Client: The target is a bacterial archease domain-containing protein: MKPRGYRLLPHTADIRLEVRGQDLAGLFATSVTSLFSLLTDRRRVRAAETRTLEVSGRDLEDRLFLLLREALLLFTVDRFLVRSARGKMNRSGVRVEVRGEAFDASRHHAFREIKAVTAHGMVVERIPGGFAARYVIDV

The starting nanobody, numbered sequentially along its chain, is: EVKLVESGGGLVQPGGSLRLSCAASGSTISDFLMGWYRQTPGKQRDLVADIDDGGGTKYGDSVKGRFTISRDNTKNTVYLQMNSLKPEDTAVYYCYGIDDDVRDYWGQGTQVTVSS

In silico complex, binder last:
């Protein structure tokens, strides 16, 4: 497993994945870009516009869930595709700046529909060399 | 580290043809999305063409039907065949590559000038 990135885990119907980062800010940023890698080929998404996602939560799992839900809304509501992300942890929560562009059917192809991020069973844990998160994406 | 080196640029008359090459070193590019951007002074770089690892291509509107991108993974090289060149095609042409971690790699650029 790369020290940073994601991989798909076995699951019967939905997508279960593990995401890793060297610090929490990197973990959260990678969780966002991993979501968009499930949606499209991010290599074809230009870093033309910046958006900011900011959430507060009671613990790391709550913050990650809320962040991913906000990230999914960028696509489902705003039709915005994320190419890259940079995170910053703070006392009240997490802030992730994303760069990307609006969906354009002449240049982009959506691989699948993502219906929701599942909060039940979401885990964020310290591991050697950083942090890992595991969760399920409902497709 | 991946390095991209362009060649094949130069001066050509309107209606002429050029073939650009981009040789990569430091890693194989077989899994990369590879492409060409061009830039005129004072403007943003514009997509000319790209080609993914499965052979899928995209072209900028102004070059469709005139330019063809291809790749030869055994030579670690990407090509841009430019036909029916117009003065508007005058620009610095940059090779670029994107790996599966979505990291960008850029060449230094090669000048193409279309002028009588």
């Amino acid at each position: 497993m790369k020290p940073r990135g994601y991989r798909l885990l076995p699951h019967t119907a939905d997508i279960r994945l593990e995401v890793r980062g060297q610090d929490l800010a990197g973990l959260f940023a990678t969780s966002v870009t991993s979501l968009f890698s499930l949606l499209t080929d991010r290599r074809r998404v230009r870093a033309a516009e910046t958006r900011t996602l900011e959430v507060s939560g009671r613990d790391l799992e709550d913050r990650l869930f809320l962040l991913l839900r906000e990230a999914l809304l960028l696509f489902t509501v705003d039709r915005f595709l994320v190419r890259s992300a940079r995170g910053k942890m703070n006392r009240s929560g997490v802030r992730v700046e994303v760069r990307g562009e609006a969906f354009d059917a002449s240049r982009h192809h959506a691989f699948r529909e993502i219906k929701a991020v599942t909060a039940h069973g979401m885990v964020v844990e310290r591991i050697p060399g950083g942090f890992a998160a595991r969760y399920v994406i409902d497709v | 580290e991946v390095k991209l080196v362009e060649s094949g640029g130069g001066l050509v008359q309107p209606g002429g043809s050029l073939r650009l090459s981009c040789a990569a070193s430091g890693s194989t590019i077989s899994d990369f999305l590879m492409g060409w951007y061009r830039q005129t002074p004072g403007k943003q770089r514009d997509l000319v063409a790209d080609i993914d690892d499965g052979g899928g291509t995209k072209y900028g509107d102004s070059v469709k039907g005139r330019f063809t991108i291809s790749r030869d993974n055994t030579k670690n090289t990407v090509y841009l065949q430019m036909n029916s060149l117009k003065p508007e095609d005058t620009a610095v042409y940059y090779c670029y590559g994107i790996d599966d971690d979505v990291r960008d790699y850029w060449g230094q650029g090669t000048q193409v000038t279309v002028s009588s």

Consultant: Every structure and binding effect here is computed rather than measured.

Client: Would the binder's Thr57Ile, Ile98Asp variant be a stronger or a weaker candidate?

Consultant: Weaker, the prediction suggests, so the starting design remains the baseline. Binder Ile98 in CDR3 rests against target Arg43, while Thr57 in CDR2 grazes target Arg44. The variant cannot be placed reliably, so there is no sign that the new aspartate pairs with an arginine.

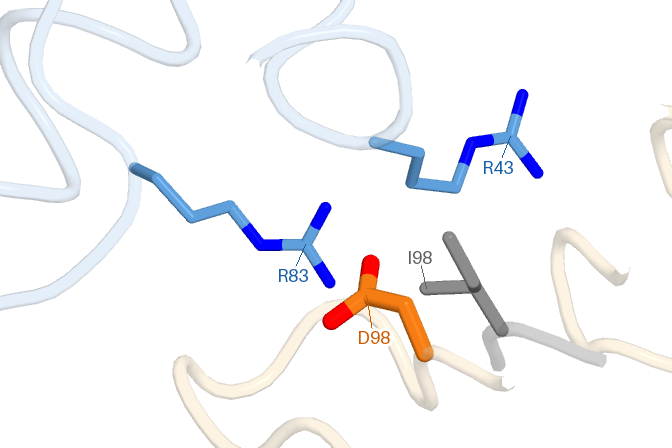
Ile98Asp near target Arg43 and Arg83, with the old side chain gray, the new one orange and target residues blue. Dashes in these pictures mark polar contacts in a single prediction; the text goes by what most predictions agree on, which may be fewer bonds.

Client: Does binding get worse or better with Leu33Ile and Asp99Glu?

Consultant: Worse, by prediction. Binder Leu33 in CDR1 lies against target Arg43 and Arg44, and binder Asp99 only brushes the former. Both swaps preserve chemistry, yet no dependable complex emerges, which suggests that shape matters.

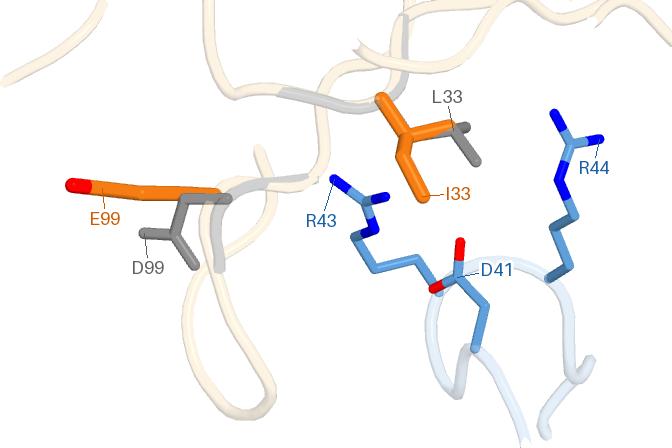
Leu33Ile and Asp99Glu overlaid on the earlier pose, near target Arg43 and Arg44.

Client: Evaluate Asp31Glu with Leu33Tyr against the baseline.

Consultant: It is predicted to underperform. Binder Asp31 has a backbone hydrogen bond to target Arg43, which glutamate could in principle keep. Tyrosine may be too bulky for the leucine's spot, but the variant's placement is uncertain.

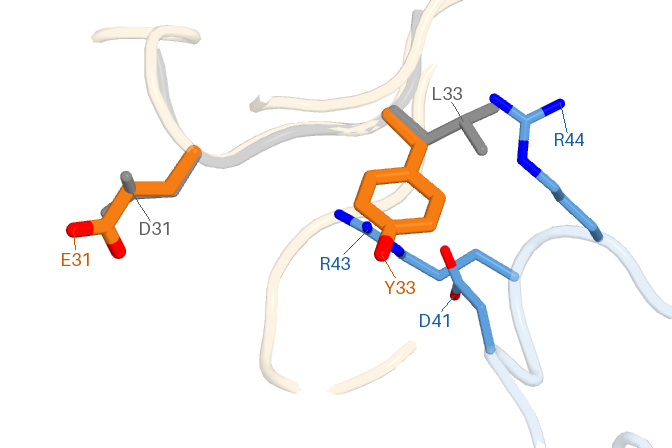
Leu33Tyr and Asp31Glu on the earlier pose, near target Arg43 and Arg44.

Client: Would Asp101Met with Asp104Tyr make a stronger or a weaker candidate?

Consultant: Weaker, as modelled. These CDR3 aspartates form salt bridges with target Lys2 and Arg83, respectively. Neutral replacements cannot, which may be why no convincing arrangement appears.

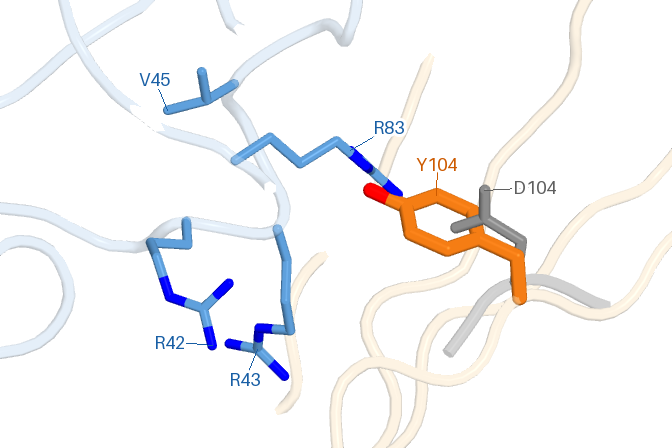
Asp104Tyr on the earlier pose, near target Arg42, Arg43 and Arg83.

Client: Is binding worse or better with Phe32Leu and Gly56Ser?

Consultant: Far better, by prediction, and both swaps enter the baseline. Binder residue 32 still grazes target Arg43, and Ser56 keeps glycine's backbone hydrogen bond to target Arg44. Binder Val102 even loses its packing against target Arg43, so these contacts don't explain the gain. Serine might steady CDR2, being less flexible than glycine, but neither swap can be credited alone.

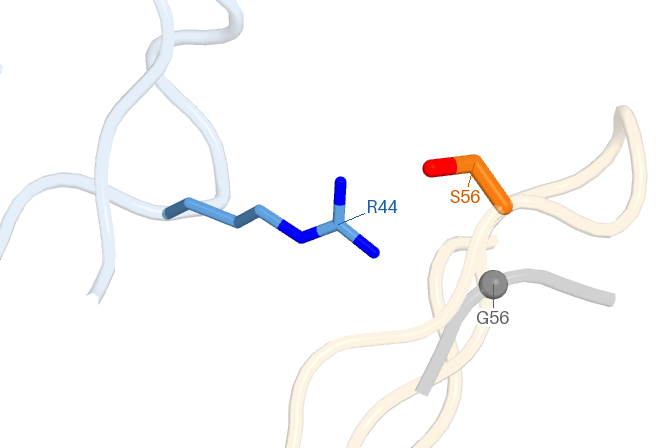
Gly56Ser beside target Arg44.

Client: How do Leu33Lys and Asp100Arg compare with this new baseline?

Consultant: They are expected to underperform badly. In the baseline, binder Asp100 forms a salt bridge with target Arg43, which binder Leu33 also touches. The variant has no reliable placement, plausibly because the target's arginines repel the added positive charges.

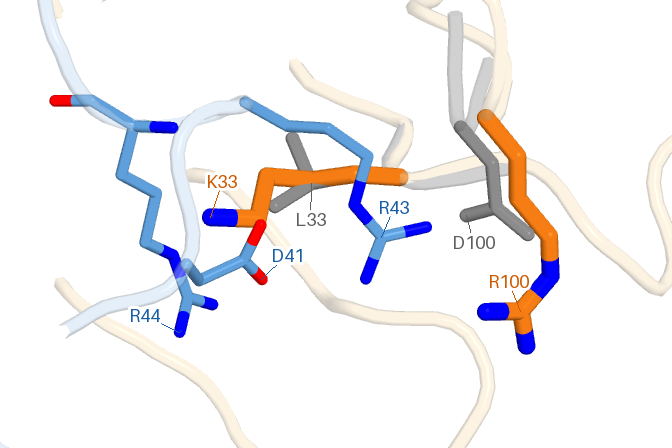
Leu33Lys and Asp100Arg on the earlier pose, near target Arg43 and Arg44.

Client: Would Ile98Pro with Val102Glu be stronger or weaker?

Consultant: Much weaker, the modelling suggests. Binder Ile98 leans on target Arg43, and Val102 on target Arg42 and Arg83. The new contacts are uncertain, but proline may distort CDR3, and glutamate may suit the arginines' hydrocarbon stems less than valine does.

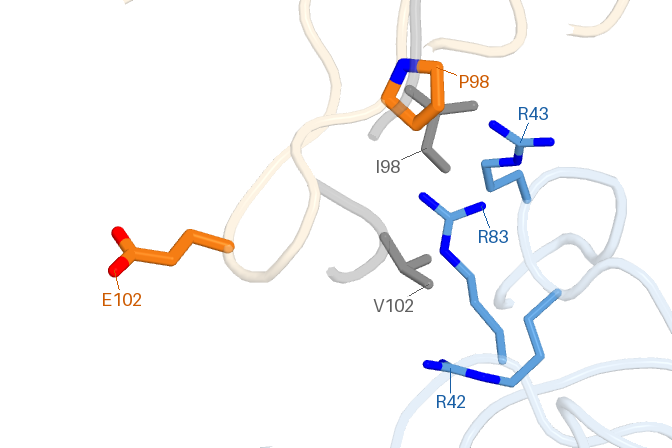
Val102Glu and Ile98Pro on the earlier pose, near target Arg42, Arg43 and Arg83.

Client: Does binding worsen or improve with Leu33Asp and Asp50Glu?

Consultant: It is predicted to worsen sharply, with no trustworthy complex. Binder Asp50 lies against target Arg44 and forms a salt bridge with it. Glutamate may overreach, while aspartate at 33 gives up leucine's nonpolar surface. Extra negative charge is apparently not enough.

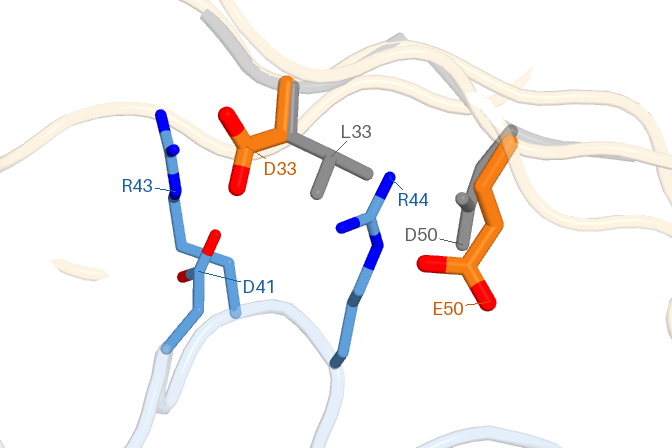
Leu33Asp and Asp50Glu on the earlier pose, near target Asp41, Arg43 and Arg44.

Client: Evaluate Asp99Thr with Asp100Glu.

Consultant: It roughly matches the baseline in prediction, and neither swap is kept. Binder residue 99 still brushes target Arg43. Binder Glu100 trades the salt bridge for faint contact with target Arg42 and Arg43, so that bridge may be dispensable.

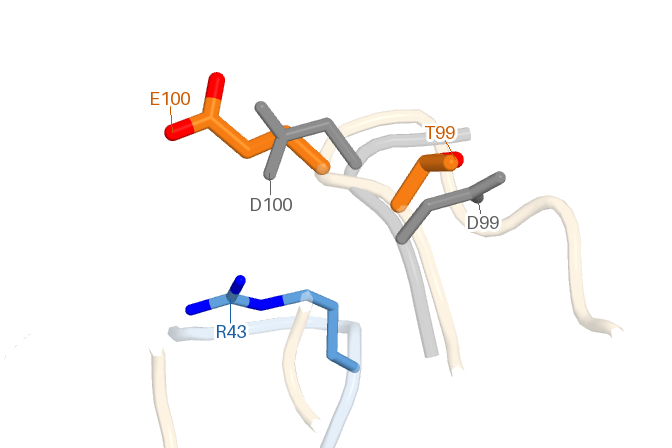
Asp100Glu and Asp99Thr beside target Arg43.

Client: Would Leu33Tyr with Thr57Arg be a stronger or a weaker candidate?

Consultant: Far weaker, as computed, and with no clear position on the target. Tyrosine again replaces the leucine lying against target Arg43 and Arg44, while the new arginine may be repelled where threonine only skimmed target Arg44.

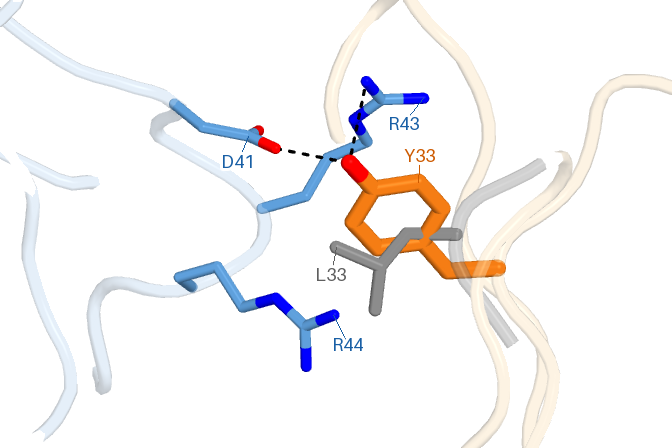
Leu33Tyr near target Asp41, Arg43 and Arg44.

Client: Is binding worse or better with Leu32Val and Asp53Asn?

Consultant: Worse, by prediction. Binder residue 32 stays marginal, but residue 53 goes from a salt bridge with target Arg43 to a hydrogen bond. The lost charge is the likelier cause, though this round doesn't isolate it.

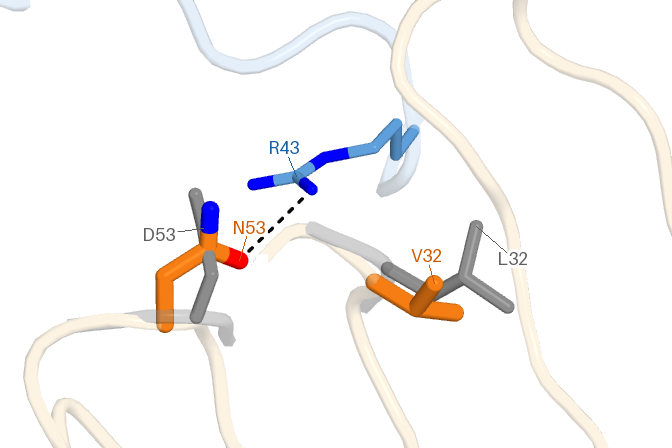
Asp53Asn and Leu32Val beside target Arg43.

Client: Weigh Asp31Leu with Leu33Ser against the baseline.

Consultant: It is predicted to fall far short. Without a dependable complex, the fate of binder residue 31's backbone bond to target Arg43 is unknown. Serine is probably too small and polar to replace leucine against target Arg43 and Arg44.

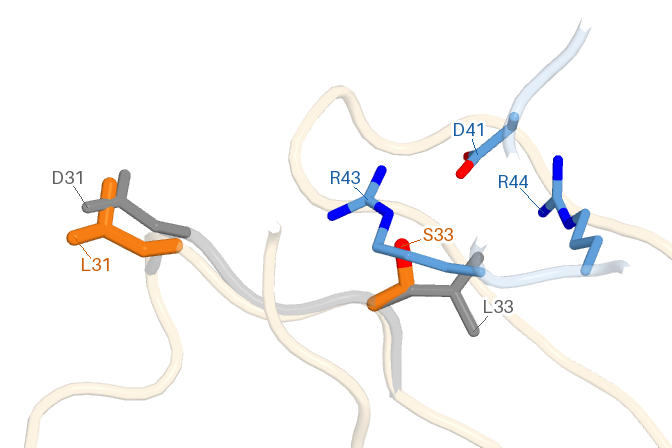
Leu33Ser and Asp31Leu on the earlier pose, near target Arg43 and Arg44.

Client: Would Thr57Val with Asp99Trp be stronger or weaker?

Consultant: Much weaker, as modelled. The original residues only skim target Arg44 and Arg43, respectively, and the variant cannot be placed with confidence, so the contacts leave this unexplained.

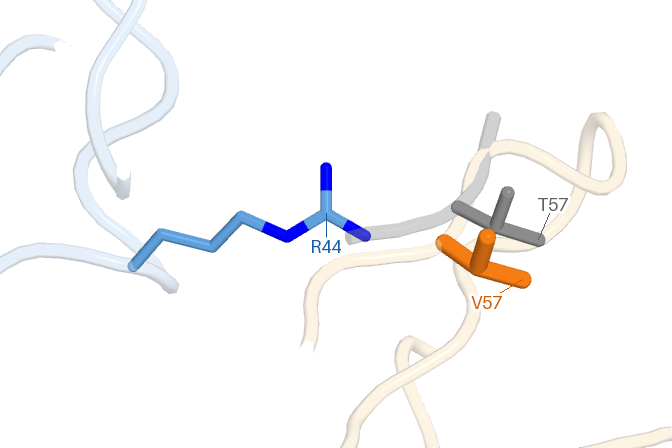
Thr57Val beside target Arg44.

Client: Does binding get worse or better with Ile98Val and Asp99Arg?

Consultant: Far worse, the prediction says. Valine trims a side chain resting on target Arg43, and arginine reverses a charge near that same residue. Either could explain why no credible arrangement emerges.

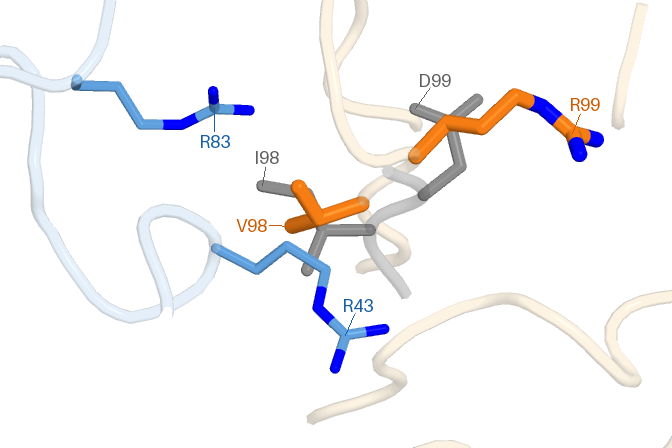
Ile98Val and Asp99Arg near target Arg43 and Arg83.

Client: Evaluate Thr57His with Val102Ala.

Consultant: It is expected to underperform the baseline. Binder His57 has no lasting target contact, where threonine had a faint one. Binder Ala102 still lies against target Arg83 and adds a backbone hydrogen bond there, but loses valine's packing with target Arg42. Binder Asp100 also switches its salt bridge from target Arg43 to Lys2, suggesting that CDR3 shifts.

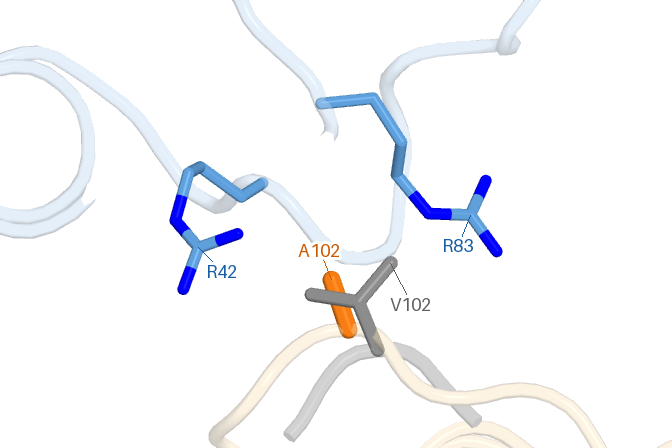
Val102Ala near target Arg42 and Arg83.

Client: Would Leu33Val with Ile51Tyr make a stronger or a weaker candidate?

Consultant: Far weaker, by computation, with its placement unresolved. Valine may not reach target Arg43 and Arg44 as leucine does. Binder Ile51 hardly meets target Arg44, so tyrosine might instead disturb CDR2 itself.

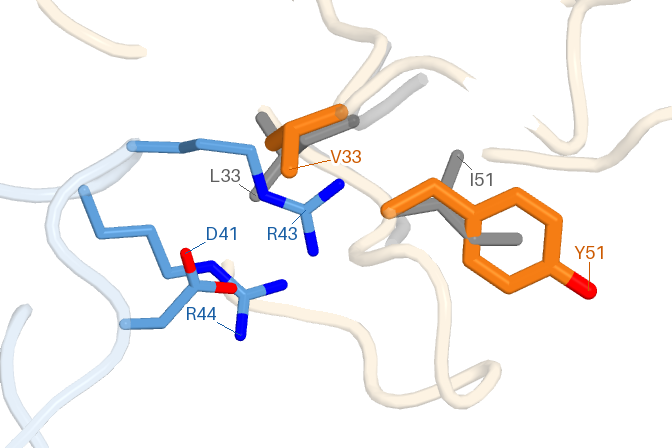
Leu33Val and Ile51Tyr on the earlier pose, near target Arg43 and Arg44.

Client: Is binding worse or better with Leu33Lys and Asp99Pro?

Consultant: Much worse, as predicted, and no reliable complex appears. Lysine puts positive charge where leucine meets target Arg43 and Arg44. Binder Asp99 makes little contact, but proline could reshape its loop.

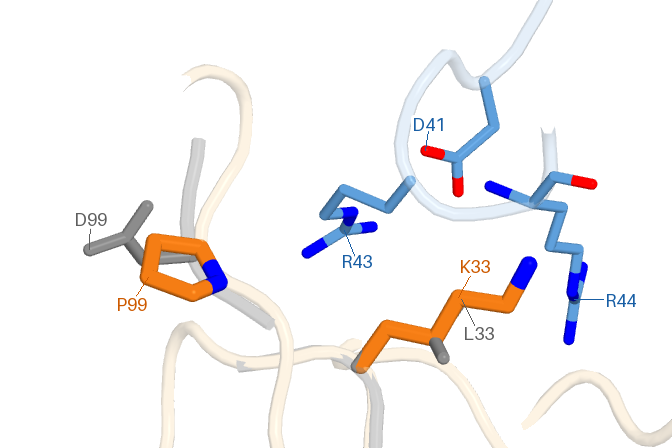
Leu33Lys and Asp99Pro on the earlier pose, near target Arg43 and Arg44.

Client: How do Asp52Ser and Lys58Arg compare with the baseline?

Consultant: They are predicted to outperform it, and both are kept. Binder Ser52 only grazes target Arg43 and Arg44, giving up a salt bridge to the latter but removing a negative charge near target Asp41. Where binder Lys58 simply rested on target Arg44, Arg58 lies against target Arg44 and Arg107 and hydrogen-bonds to both backbones, despite the like charges.

Elsewhere in the binder, Ser56 gains a hydrogen bond to target Arg44, Asp100 gains a backbone hydrogen bond to target Arg42, and Val102 meets target Arg43 again. Together these plausibly outweigh the lost bridge, though each swap's share is unknown.

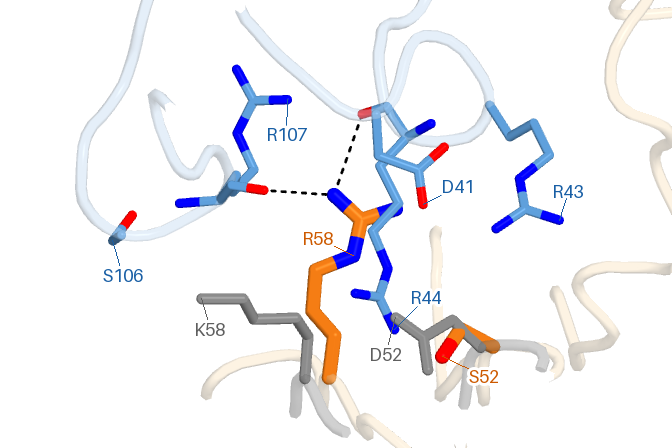
Lys58Arg and Asp52Ser near target Asp41, Arg43, Arg44 and Arg107.

Client: Which design is best overall?

Consultant: The one carrying Phe32Leu, Asp52Ser, Gly56Ser and Lys58Arg: EVKLVESGGGLVQPGGSLRLSCAASGSTISDLLMGWYRQTPGKQRDLVADISDGGSTRYGDSVKGRFTISRDNTKNTVYLQMNSLKPEDTAVYYCYGIDDDVRDYWGQGTQVTVSS

Its predicted binding is far better than the starting design's, with moderate confidence in the modelled interface.

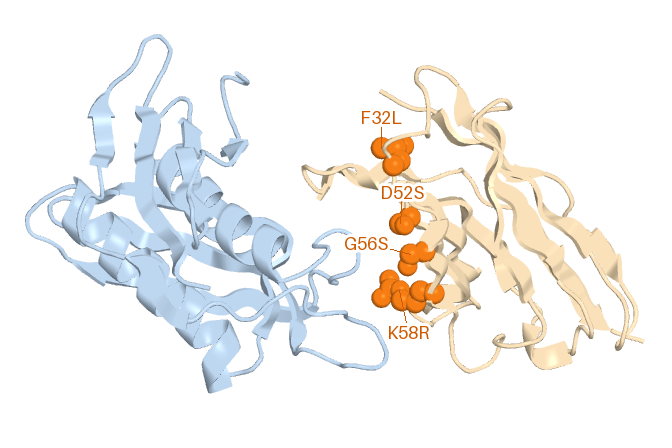
The final complex, with the target pale blue, the binder pale orange and side chains that differ from the start as orange spheres.

Client: What does this target want from a binder?

Consultant: The predictions favor meeting its arginines with both charge and nonpolar packing. Binder Asp50, Asp53 and Asp104 supply acidic partners for target Arg44, Arg43 and Arg83, respectively. Binder Leu33, Ile98 and Val102 supply aliphatic surfaces against target Arg42, Arg43, Arg44 and Arg83. Binder Ser56 and Arg58 add hydrogen bonds around target Arg44, and a small neutral residue at binder position 52 appears to suit the nearby target Asp41.

They disfavor neutralizing those acidic partners, adding positive charge near target Arg43, or putting proline at binder positions 98 and 99. Every variant replacing binder Leu33, Thr57, Ile98 or Val102 fares worse, even with similar side chains. Because the swaps all come in pairs, these preferences are inferences, and the one seen most often is to keep leucine at binder position 33.